Designing a minibinder against a gamma-butyrobetaine hydroxylase-like protein

The target is a gamma-butyrobetaine hydroxylase-like N-terminal domain-containing protein from Alphaproteobacteria: MFKVTEIRLNKNKSELKVLFDDKFSGKLSSELLRVESPSAEVQGHAPNQKKTPSGKSNIKIENIEPIGNYAIAIKFDDGHSTGIFSWDYLRKLSENKNTLWENYLKRIKDLKLSR

The starting design is a 94-residue minibinder: NEDEERARQVLRIFGFDREEASEIVEVAREKGGELGEEFVRLLGRADYEKDAERALRLYEESRGLSPEERLRAVLRELRALDRDGRERARIIRQ

Structure prediction before any mutation:
Amino acid sequence: MFKVTEIRLNKNKSELKVLFDDKFSGKLSSELLRVESPSAEVQGHAPNQKKTPSGKSNIKIENIEPIGNYAIAIKFDDGHSTGIFSWDYLRKLSENKNTLWENYLKRIKDLKLSR
Amino acid sequence: NEDEERARQVLRIFGFDREEASEIVEVAREKGGELGEEFVRLLGRADYEKDAERALRLYEESRGLSPEERLRAVLRELRALDRDGRERARIIRQ
Repeated sequence: MFKVTEIRLNKNKSELKVLFDDKFSGKLSSELLRVESPSAEVQGHAPNQKKTPSGKSNIKIENIEPIGNYAIAIKFDDGHSTGIFSWDYLRKLSENKNTLWENYLKRIKDLKLSR
Repeated sequence: NEDEERARQVLRIFGFDREEASEIVEVAREKGGELGEEFVRLLGRADYEKDAERALRLYEESRGLSPEERLRAVLRELRALDRDGRERARIIRQ
């Protein structure tokens, strides 16, 4: 289990830098965090119900709230505020961001949506 | 509602599946009244190291009690947690 030691939002509010206790550092765009939010609004109630949010290329993080000692809640400037990002989930996103991003771009194209 | 979705995600983080998490939140909403509303709000803020995990285990093990009695017992454990939140605040930088 990974523990986060620092979370930093850049001045443009478009990117989180997440530092873990094993010294791993992840940089996660606000767009990736938004479209991979763990909230049911995005993930649905079963794996085949996952949504593909579109129009999020300029999304910003408005606020970050600590949840216990194991997660943060992120509020985005489109009003989405229900995602709770655990330390393990932030690690998963950081380690897999290129694959997740490529898969997202394919879904956008296949569904004829735009970023 | 926002508190309900947060509570479901916290339950998922601590090992309840999607159906279980939804059922627990639904019971709190429909049968817990004000106590159920406080349970849902506090669940998203509880520190889940030792005592919060115990509180959720007590909920599972108390299936023979009325919904209100179960929620009261778990809420008492969650509220009894004397947590210092300053370390959490210091993790977040801007």

The binder's first helix lies against target Ala40, Glu65, Tyr70 and the stretch from Ser81 to Ser86. Its second helix reaches target His45, and its C-terminal strand pairs with the target strand carrying Ile7 and Leu9. All structures and binding outcomes here are computed, not measured.

Each trial swaps binder residues in the working design, the best so far, which is initially the starting design.

1. Arg6Leu replaces a first-helix arginine that forms a salt bridge with target Glu65 and rests on Ile84. Asp47Pro alters a loop residue grazing target Gly68 and Asn69. Would these swaps change predicted binding? Result: Yes, it is weaker. The variant cannot be placed reliably on the target. Leucine cannot keep the salt bridge and proline restricts the backbone, so either could be responsible.

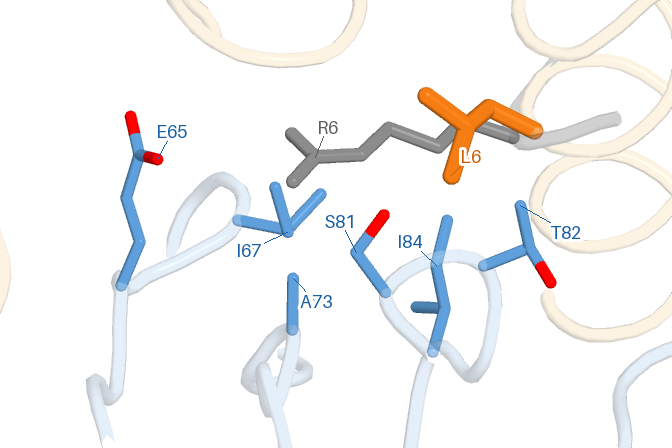
Arg6Leu near target Glu65 and Ile84, with the old side chain gray, the new one orange and target residues blue. Throughout, dashed lines are the polar contacts of just the one model drawn; the text follows the consensus of the predictions, so the two can differ.

2. Gln9Val replaces a first-helix glutamine hydrogen-bonded to the backbone of target Thr82 and Ile84. Ile91Tyr enlarges a strand residue that touches target Thr5 and pairs with Ile7. Is the variant predicted to bind less or more avidly than the working design? Result: Less avidly. Its position is uncertain. Valine lacks glutamine's hydrogen-bonding amide, a plausible cost, though tyrosine's bulk may also matter.

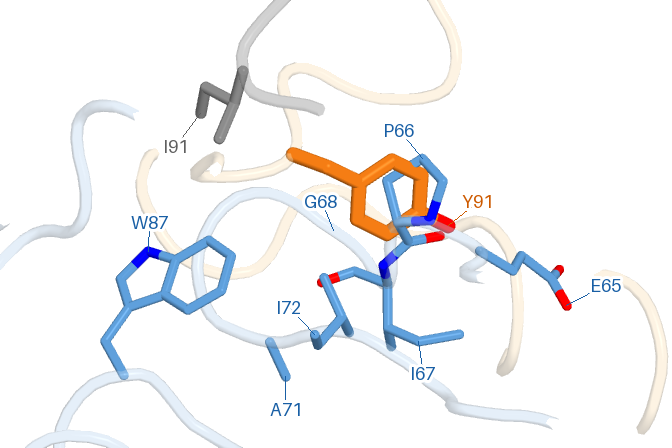
Ile91Tyr, laid onto the earlier design's pose, near target Pro66, Ile72 and Trp87.

3. Arg6Leu returns with Arg18Pro, Ile91Val and Ile92Leu. Arg6 pairs with target Glu65, and second-helix Arg18 leans on target His45. In the strand, Ile91 meets target Thr5, while Ile92 meets target Ile64 and Pro66. Should this variant be prioritized? Result: No, predicted binding falls. No dependable complex emerges. Proline may disturb the helix, but its effect cannot be separated from the missing charge or the reshaped strand side chains.

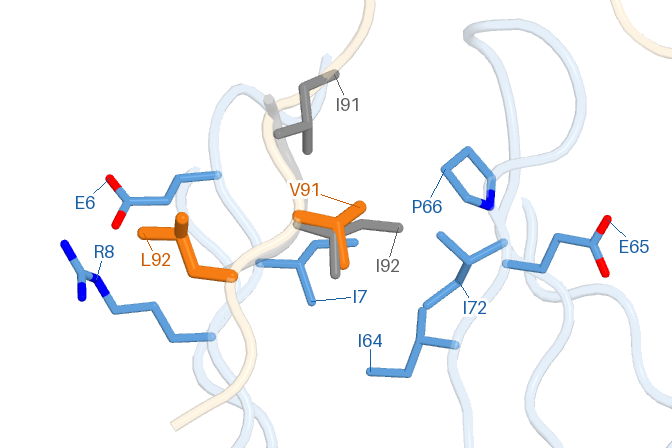
Ile92Leu and Ile91Val near target Ile7, Ile64 and Pro66.

4. Gln9Asn shortens the side chain reaching the backbone of target Thr82 and Ile84, and Arg18Gln removes the charge beside target His45. Do they strengthen the binder's hold? Result: No, predicted binding gets weaker. The new contacts are unresolved. Asparagine keeps the amide but is one carbon shorter, so reach may matter as well as chemistry.

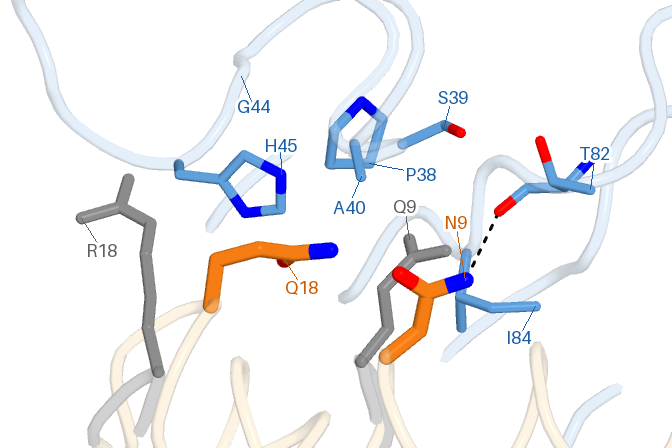
Gln9Asn and Arg18Gln with target His45, Thr82 and Ile84.

5. Ile13Phe enlarges a first-helix residue nestled against target Tyr70 and Ser86. Gly44Pro alters a third-helix residue that skims target Ile67 and Gly68. Would the variant bind any differently? Result: Yes, it is predicted to bind more weakly, with no clear placement. The ring may crowd the target, or proline may distort the helix.

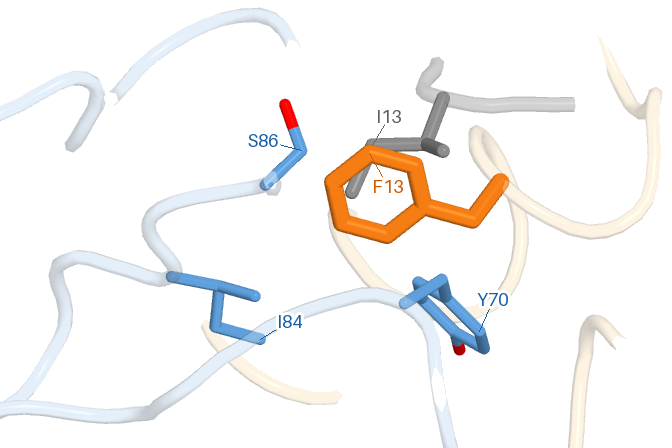
Ile13Phe beside target Tyr70, Ile84 and Ser86.

6. Arg18Tyr puts a ring at the position touching target His45. Glu49Thr shortens a fourth-helix residue in marginal contact with target Lys3 and Asn69. Is binding expected to be less or more avid? Result: Less avid. The binding arrangement is uncertain. Both swaps remove a charge, and threonine suits helices less well than glutamate, but neither is tested alone.

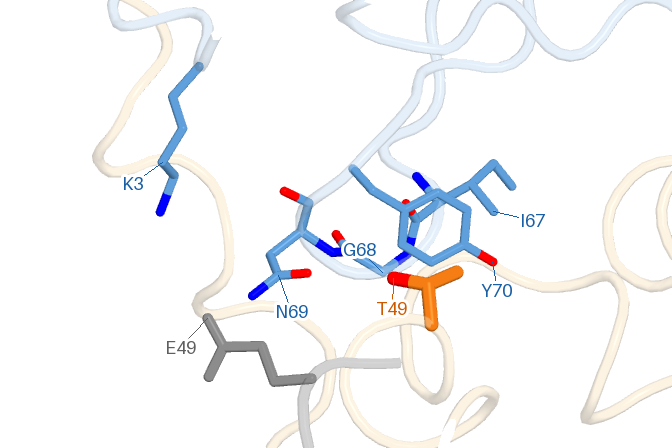
Glu49Thr, laid onto the earlier design's pose, near target Lys3 and Asn69.

7. Arg18Pro and Ile92Leu, at the contacts with target His45, Ile64 and Pro66, now accompany Arg88Ala. Loop residue Arg88 only brushes target Pro66, Gly68 and Asn69. Does this combination deserve priority? Result: No, modelled binding falls. There are no trustworthy contacts to inspect. As in trial 3, proline in the second helix and altered branching in the strand are possible causes.

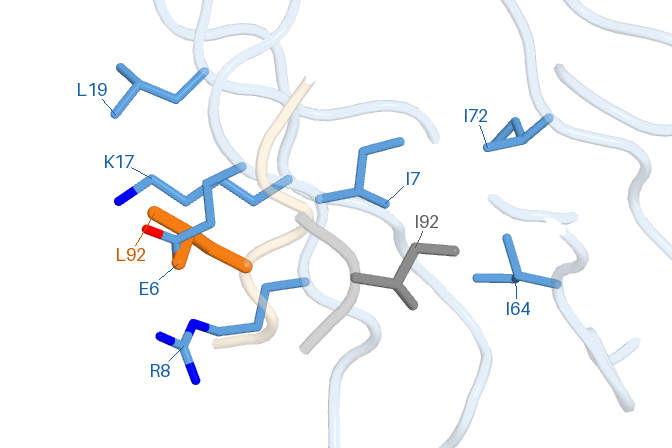
Ile92Leu, laid onto the earlier design's pose, near target Ile7, Ile64 and Ile72.

8. Leu81Ala and Arg83Val shrink two residues in the loop before the binder's strand, neither in steady contact with the target. Do they strengthen the hold? Result: Yes, predicted binding strengthens, and both enter the working design. Neither new residue makes a lasting contact, but binder Ala89 now meets target Val4, Thr5 and Trp87. Binder Glu2, Glu5 and Ile91 lose contacts with target Ser81, Thr82 and Thr5, respectively. The benefit seems indirect, perhaps from the loop and strand settling differently.

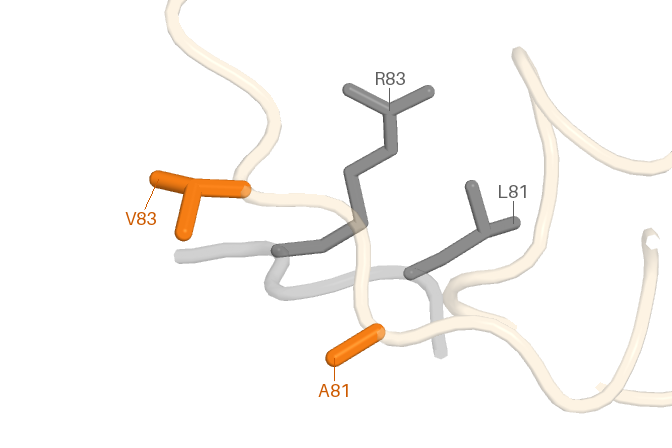
Leu81Ala and Arg83Val, with no target residue close enough to draw.

9. Gln9Phe replaces the amide bonded to the backbone of target Thr82 and Ile84. Arg93Gln shortens a strand residue that now hydrogen-bonds to target Asn63 and the backbone of Ile64. Would binding differ from the new working design's? Result: Yes, it is predicted to be far weaker. The binder finds no convincing position. Phenylalanine cannot supply glutamine's hydrogen bonds, and the shorter residue 93 may miss its partners.

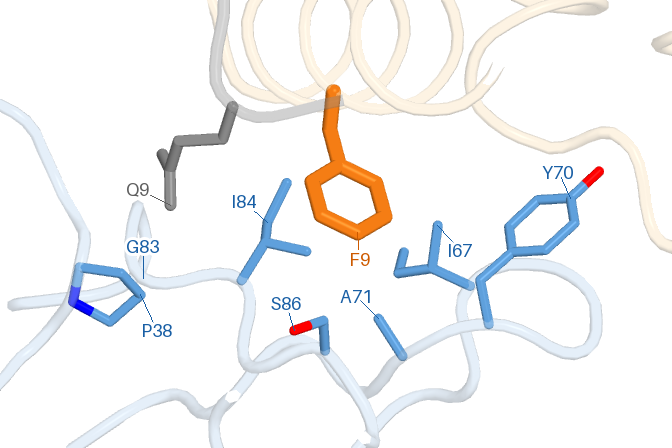
Gln9Phe near target Pro38, Tyr70 and Ile84.

10. Arg6Glu reverses the charge paired with target Glu65, Arg18Tyr alters the contact with target His45, and Ala46Ile enlarges a loop residue grazing target Ile67 and Gly68. Is predicted binding less or more avid? Result: Far less avid, with no reliable docked arrangement. Repulsion between binder Glu6 and target Glu65 is a plausible cause, although the other swaps may contribute.

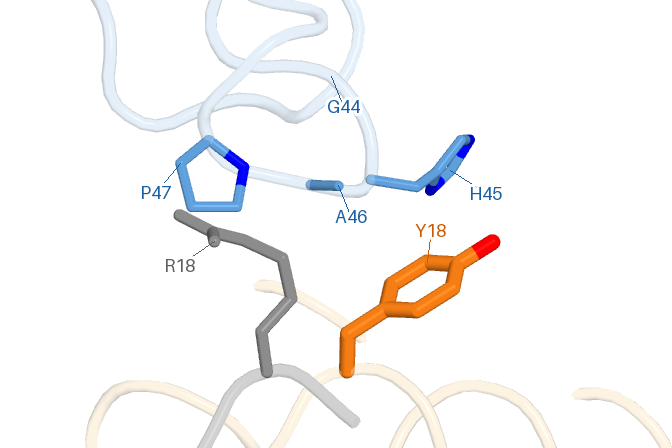
Arg18Tyr beside target Gly44, His45, Ala46 and Pro47.

11. Ile13Val trims the side chain against target Tyr70 and Ser86, while Ala46Ser adds a hydroxyl near target Ile67 and Gly68. Should this pair be prioritized? Result: No, predicted binding falls sharply. The contacts cannot be established. With trial 5, this suggests that isoleucine fits position 13 closely, though both trials include another swap.

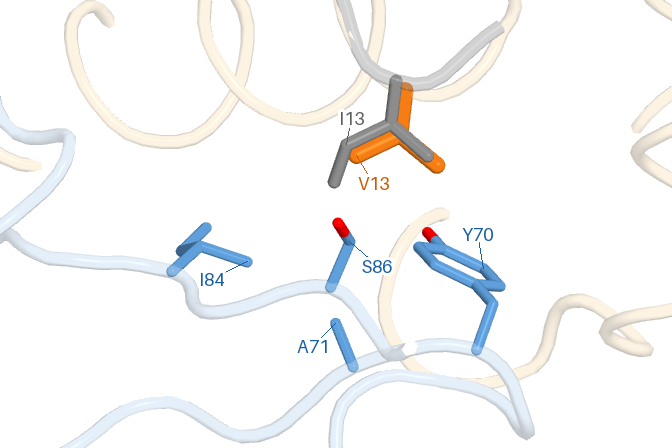
Ile13Val near target Tyr70, Ile84 and Ser86.

12. Asp17Ser changes a loop, and Gly44Ile and Arg45Glu change the third helix. None of the old residues touches the target consistently. Do the swaps strengthen the hold? Result: Yes, computed binding strengthens, and all three are kept. Binder Ile44 forms a backbone-to-backbone hydrogen bond with target Gly68. Binder Leu43 bonds through its backbone to target Tyr70, and binder Tyr48 meets target Met1, while binder Glu5 leaves target Ser39. Replacing flexible glycine may steady this segment against the target.

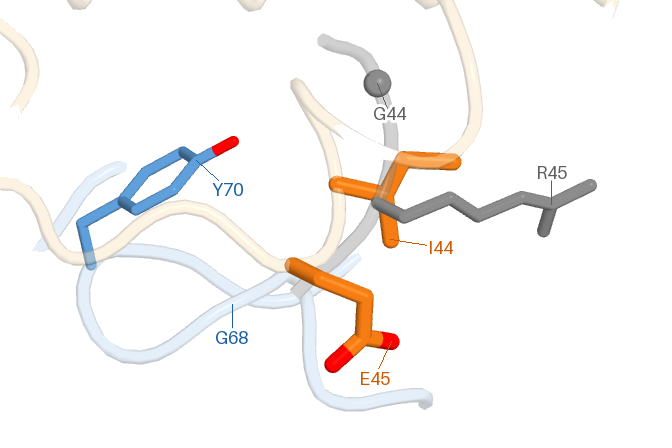
Gly44Ile and Arg45Glu near target Gly68 and Tyr70, with the old binder laid onto the new pose.

13. Val10Ile enlarges a first-helix residue touching target Tyr70. Lys31Glu, Asp51Ser and Glu68Arg alter the second, fourth and fifth helices at positions without stable target contacts. Would the variant bind any differently? Result: Yes, it is predicted to bind more strongly, and it becomes the working design. Ile10 reaches target Ile67 and Ile84 as well as Tyr70, while the other three remain unengaged. The extra carbon may fill a hydrophobic gap, though the swap is not isolated.

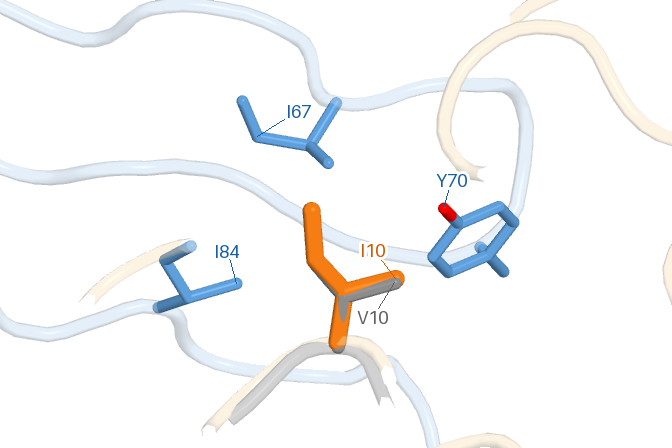
Val10Ile among target Ile67, Tyr70 and Ile84.

14. Gln9Asn again shortens the amide bonded to target Thr82 and Ile84. Asp84His replaces a loop residue hydrogen-bonded to target Asn69. Gln94Asn shortens the terminal residue, which pairs with target Leu9 and touches Arg8, Asn10 and Lys11. Is binding expected to be less or more avid? Result: Less avid. Asn9 keeps the hydrogen bond to target Thr82 but loses that to Ile84. Binder His84 disengages, and Asn94 retains only target Lys11. These losses probably outweigh new contacts from binder Ile13 and Arg86 to target Ile84 and Asn69, respectively.

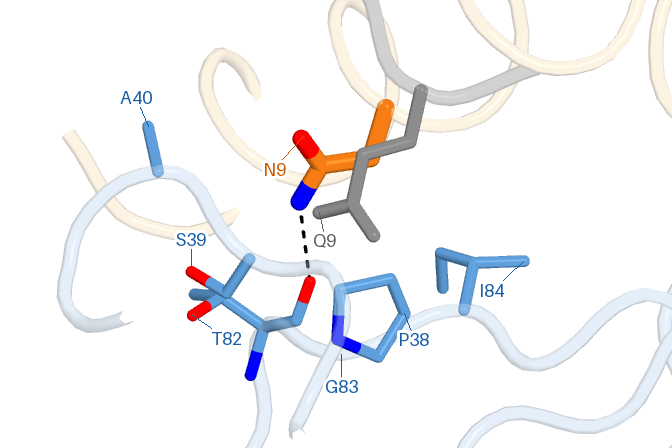
Gln9Asn beside target Thr82, Gly83 and Ile84.

15. Arg18Asp and Arg90Glu each reverse a charge. Arg18 lies against target His45 and bonds to its backbone. Strand residue Arg90 pairs with target Thr5 and Ile7 and forms a salt bridge with target Glu6. Should this variant be prioritized? Result: No, predicted binding falls. Asp18 still touches and hydrogen-bonds to target His45, but Glu90 has no steady partner, possibly repelled by target Glu6. Binder Ile91 picks up target Ile7 and Trp87, while binder Ile10, Ile44 and Ala89 each lose some packing.

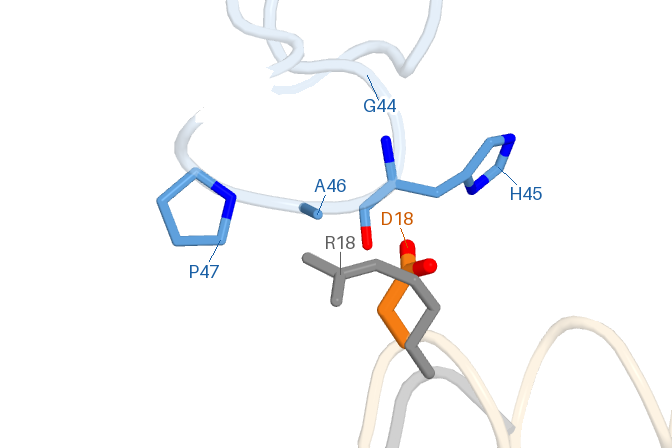
Arg18Asp beside target His45 and Ala46.

16. Glu5Leu replaces a first-helix residue hydrogen-bonded to the backbone of target Ala40. Ile92Glu changes a strand residue that, having shifted since the start, lies against target Glu6 and Arg8 and pairs with Ile7 and Leu9. Do they strengthen the hold? Result: No, predicted binding gets far weaker. No well-defined complex remains. Leucine's side chain cannot hydrogen-bond, and glutamate favors strands less than isoleucine does, so both patches may suffer.

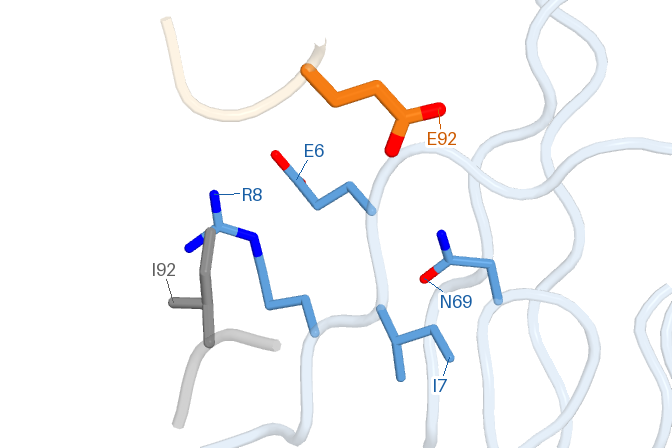
Ile92Glu, laid onto the earlier design's pose, near target Glu6, Ile7 and Arg8.

17. Ile10Val and Ile44Gly undo earlier swaps. Ile10 touches target Ile67, Tyr70 and Ile84, and binder Ile44 rests on target Ile67. They come with Leu42Glu in the third helix and Asp47Asn in the following loop, both at unengaged positions. Would predicted binding differ? Result: Yes, it is far weaker. Val10 only grazes target Tyr70 and Ile84, and the other new residues make no steady contact. Lost packing around target Ile67 is a likely cause, despite a new backbone hydrogen bond from binder Asp84 to target Asn69.

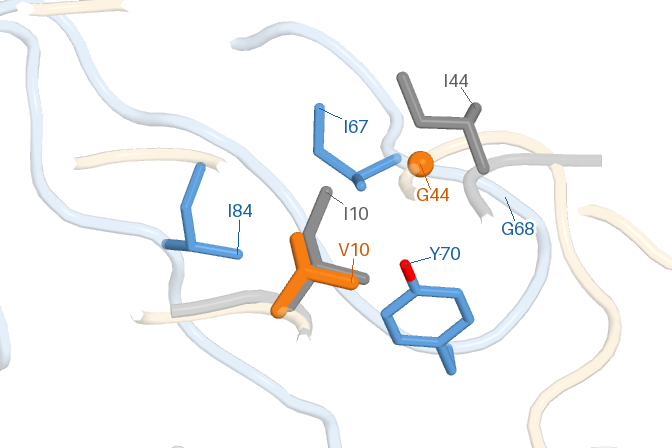
Ile10Val and Ile44Gly with target Ile67, Gly68, Tyr70 and Ile84.

18. Gly36Leu in the third helix and Glu69Ala in the fifth replace residues with no persistent target contact. Is the variant predicted to bind less or more avidly? Result: More avidly, and both swaps are kept. Neither engages the target, but binder Glu49 gains a hydrogen bond to target Asn69, and binder Val83 settles against target Gly68 and Asn69. The contacts do not show why. Leucine and alanine both favor helices and may steady the fold.

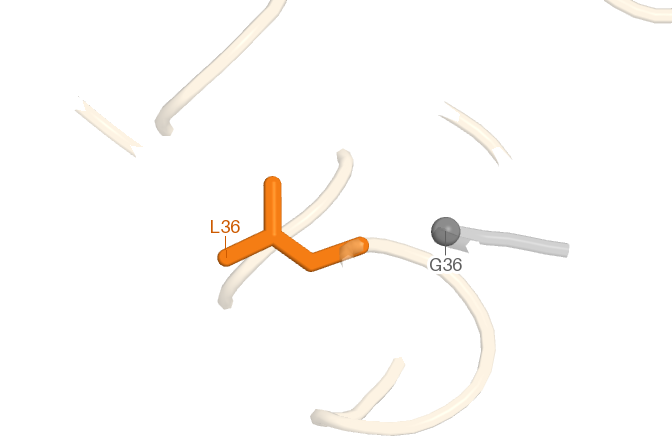
Gly36Leu, with no target residue close enough to draw.

The best design carries the swaps from trials 8, 12, 13 and 18 and is predicted to bind far better than the start, with a confidently modelled interface: NEDEERARQILRIFGFSREEASEIVEVAREEGGELLEEFVRLLIEADYEKSAERALRLYEESRGLSPRARLRAVLRELRAADVDGRERARIIRQ

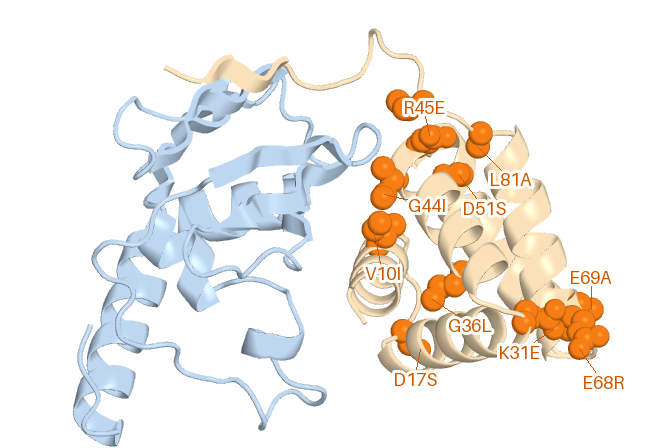
The final complex, with the target pale blue, the binder pale orange and side chains that differ from the start as orange spheres.

What does this target want from a binder? The predictions favor hydrophobic side chains around target Ile67, Tyr70 and Ile84, supplied by binder Ile10, Ile13, Phe14 and Ile44. Beside that patch they favor long polar side chains: Glu5 for the backbone of target Ala40, Arg6 for target Glu65, Gln9 for the backbone of target Thr82 and Ile84, and Arg18 against target His45.

They also favor a strand paired with target Thr5 to Leu9, with binder Arg90 facing target Glu6 and isoleucines at binder positions 91 and 92. The target's Gly68 and Asn69 loop takes hydrogen bonds from binder residues including Asp47 and Glu49, and packing from Val83. Smaller residues at binder positions 81 and 83 and helix formers at 36 and 69 may help indirectly.

Because swaps always come in groups, single-position preferences remain inferences. Within that limit, the predictions favor avoiding acidic residues at binder positions 6, 90 and 92, prolines at 18, 44 and 47, any of the tested replacements for Gln9 or Ile13, and shrinking Ile10 and Ile44.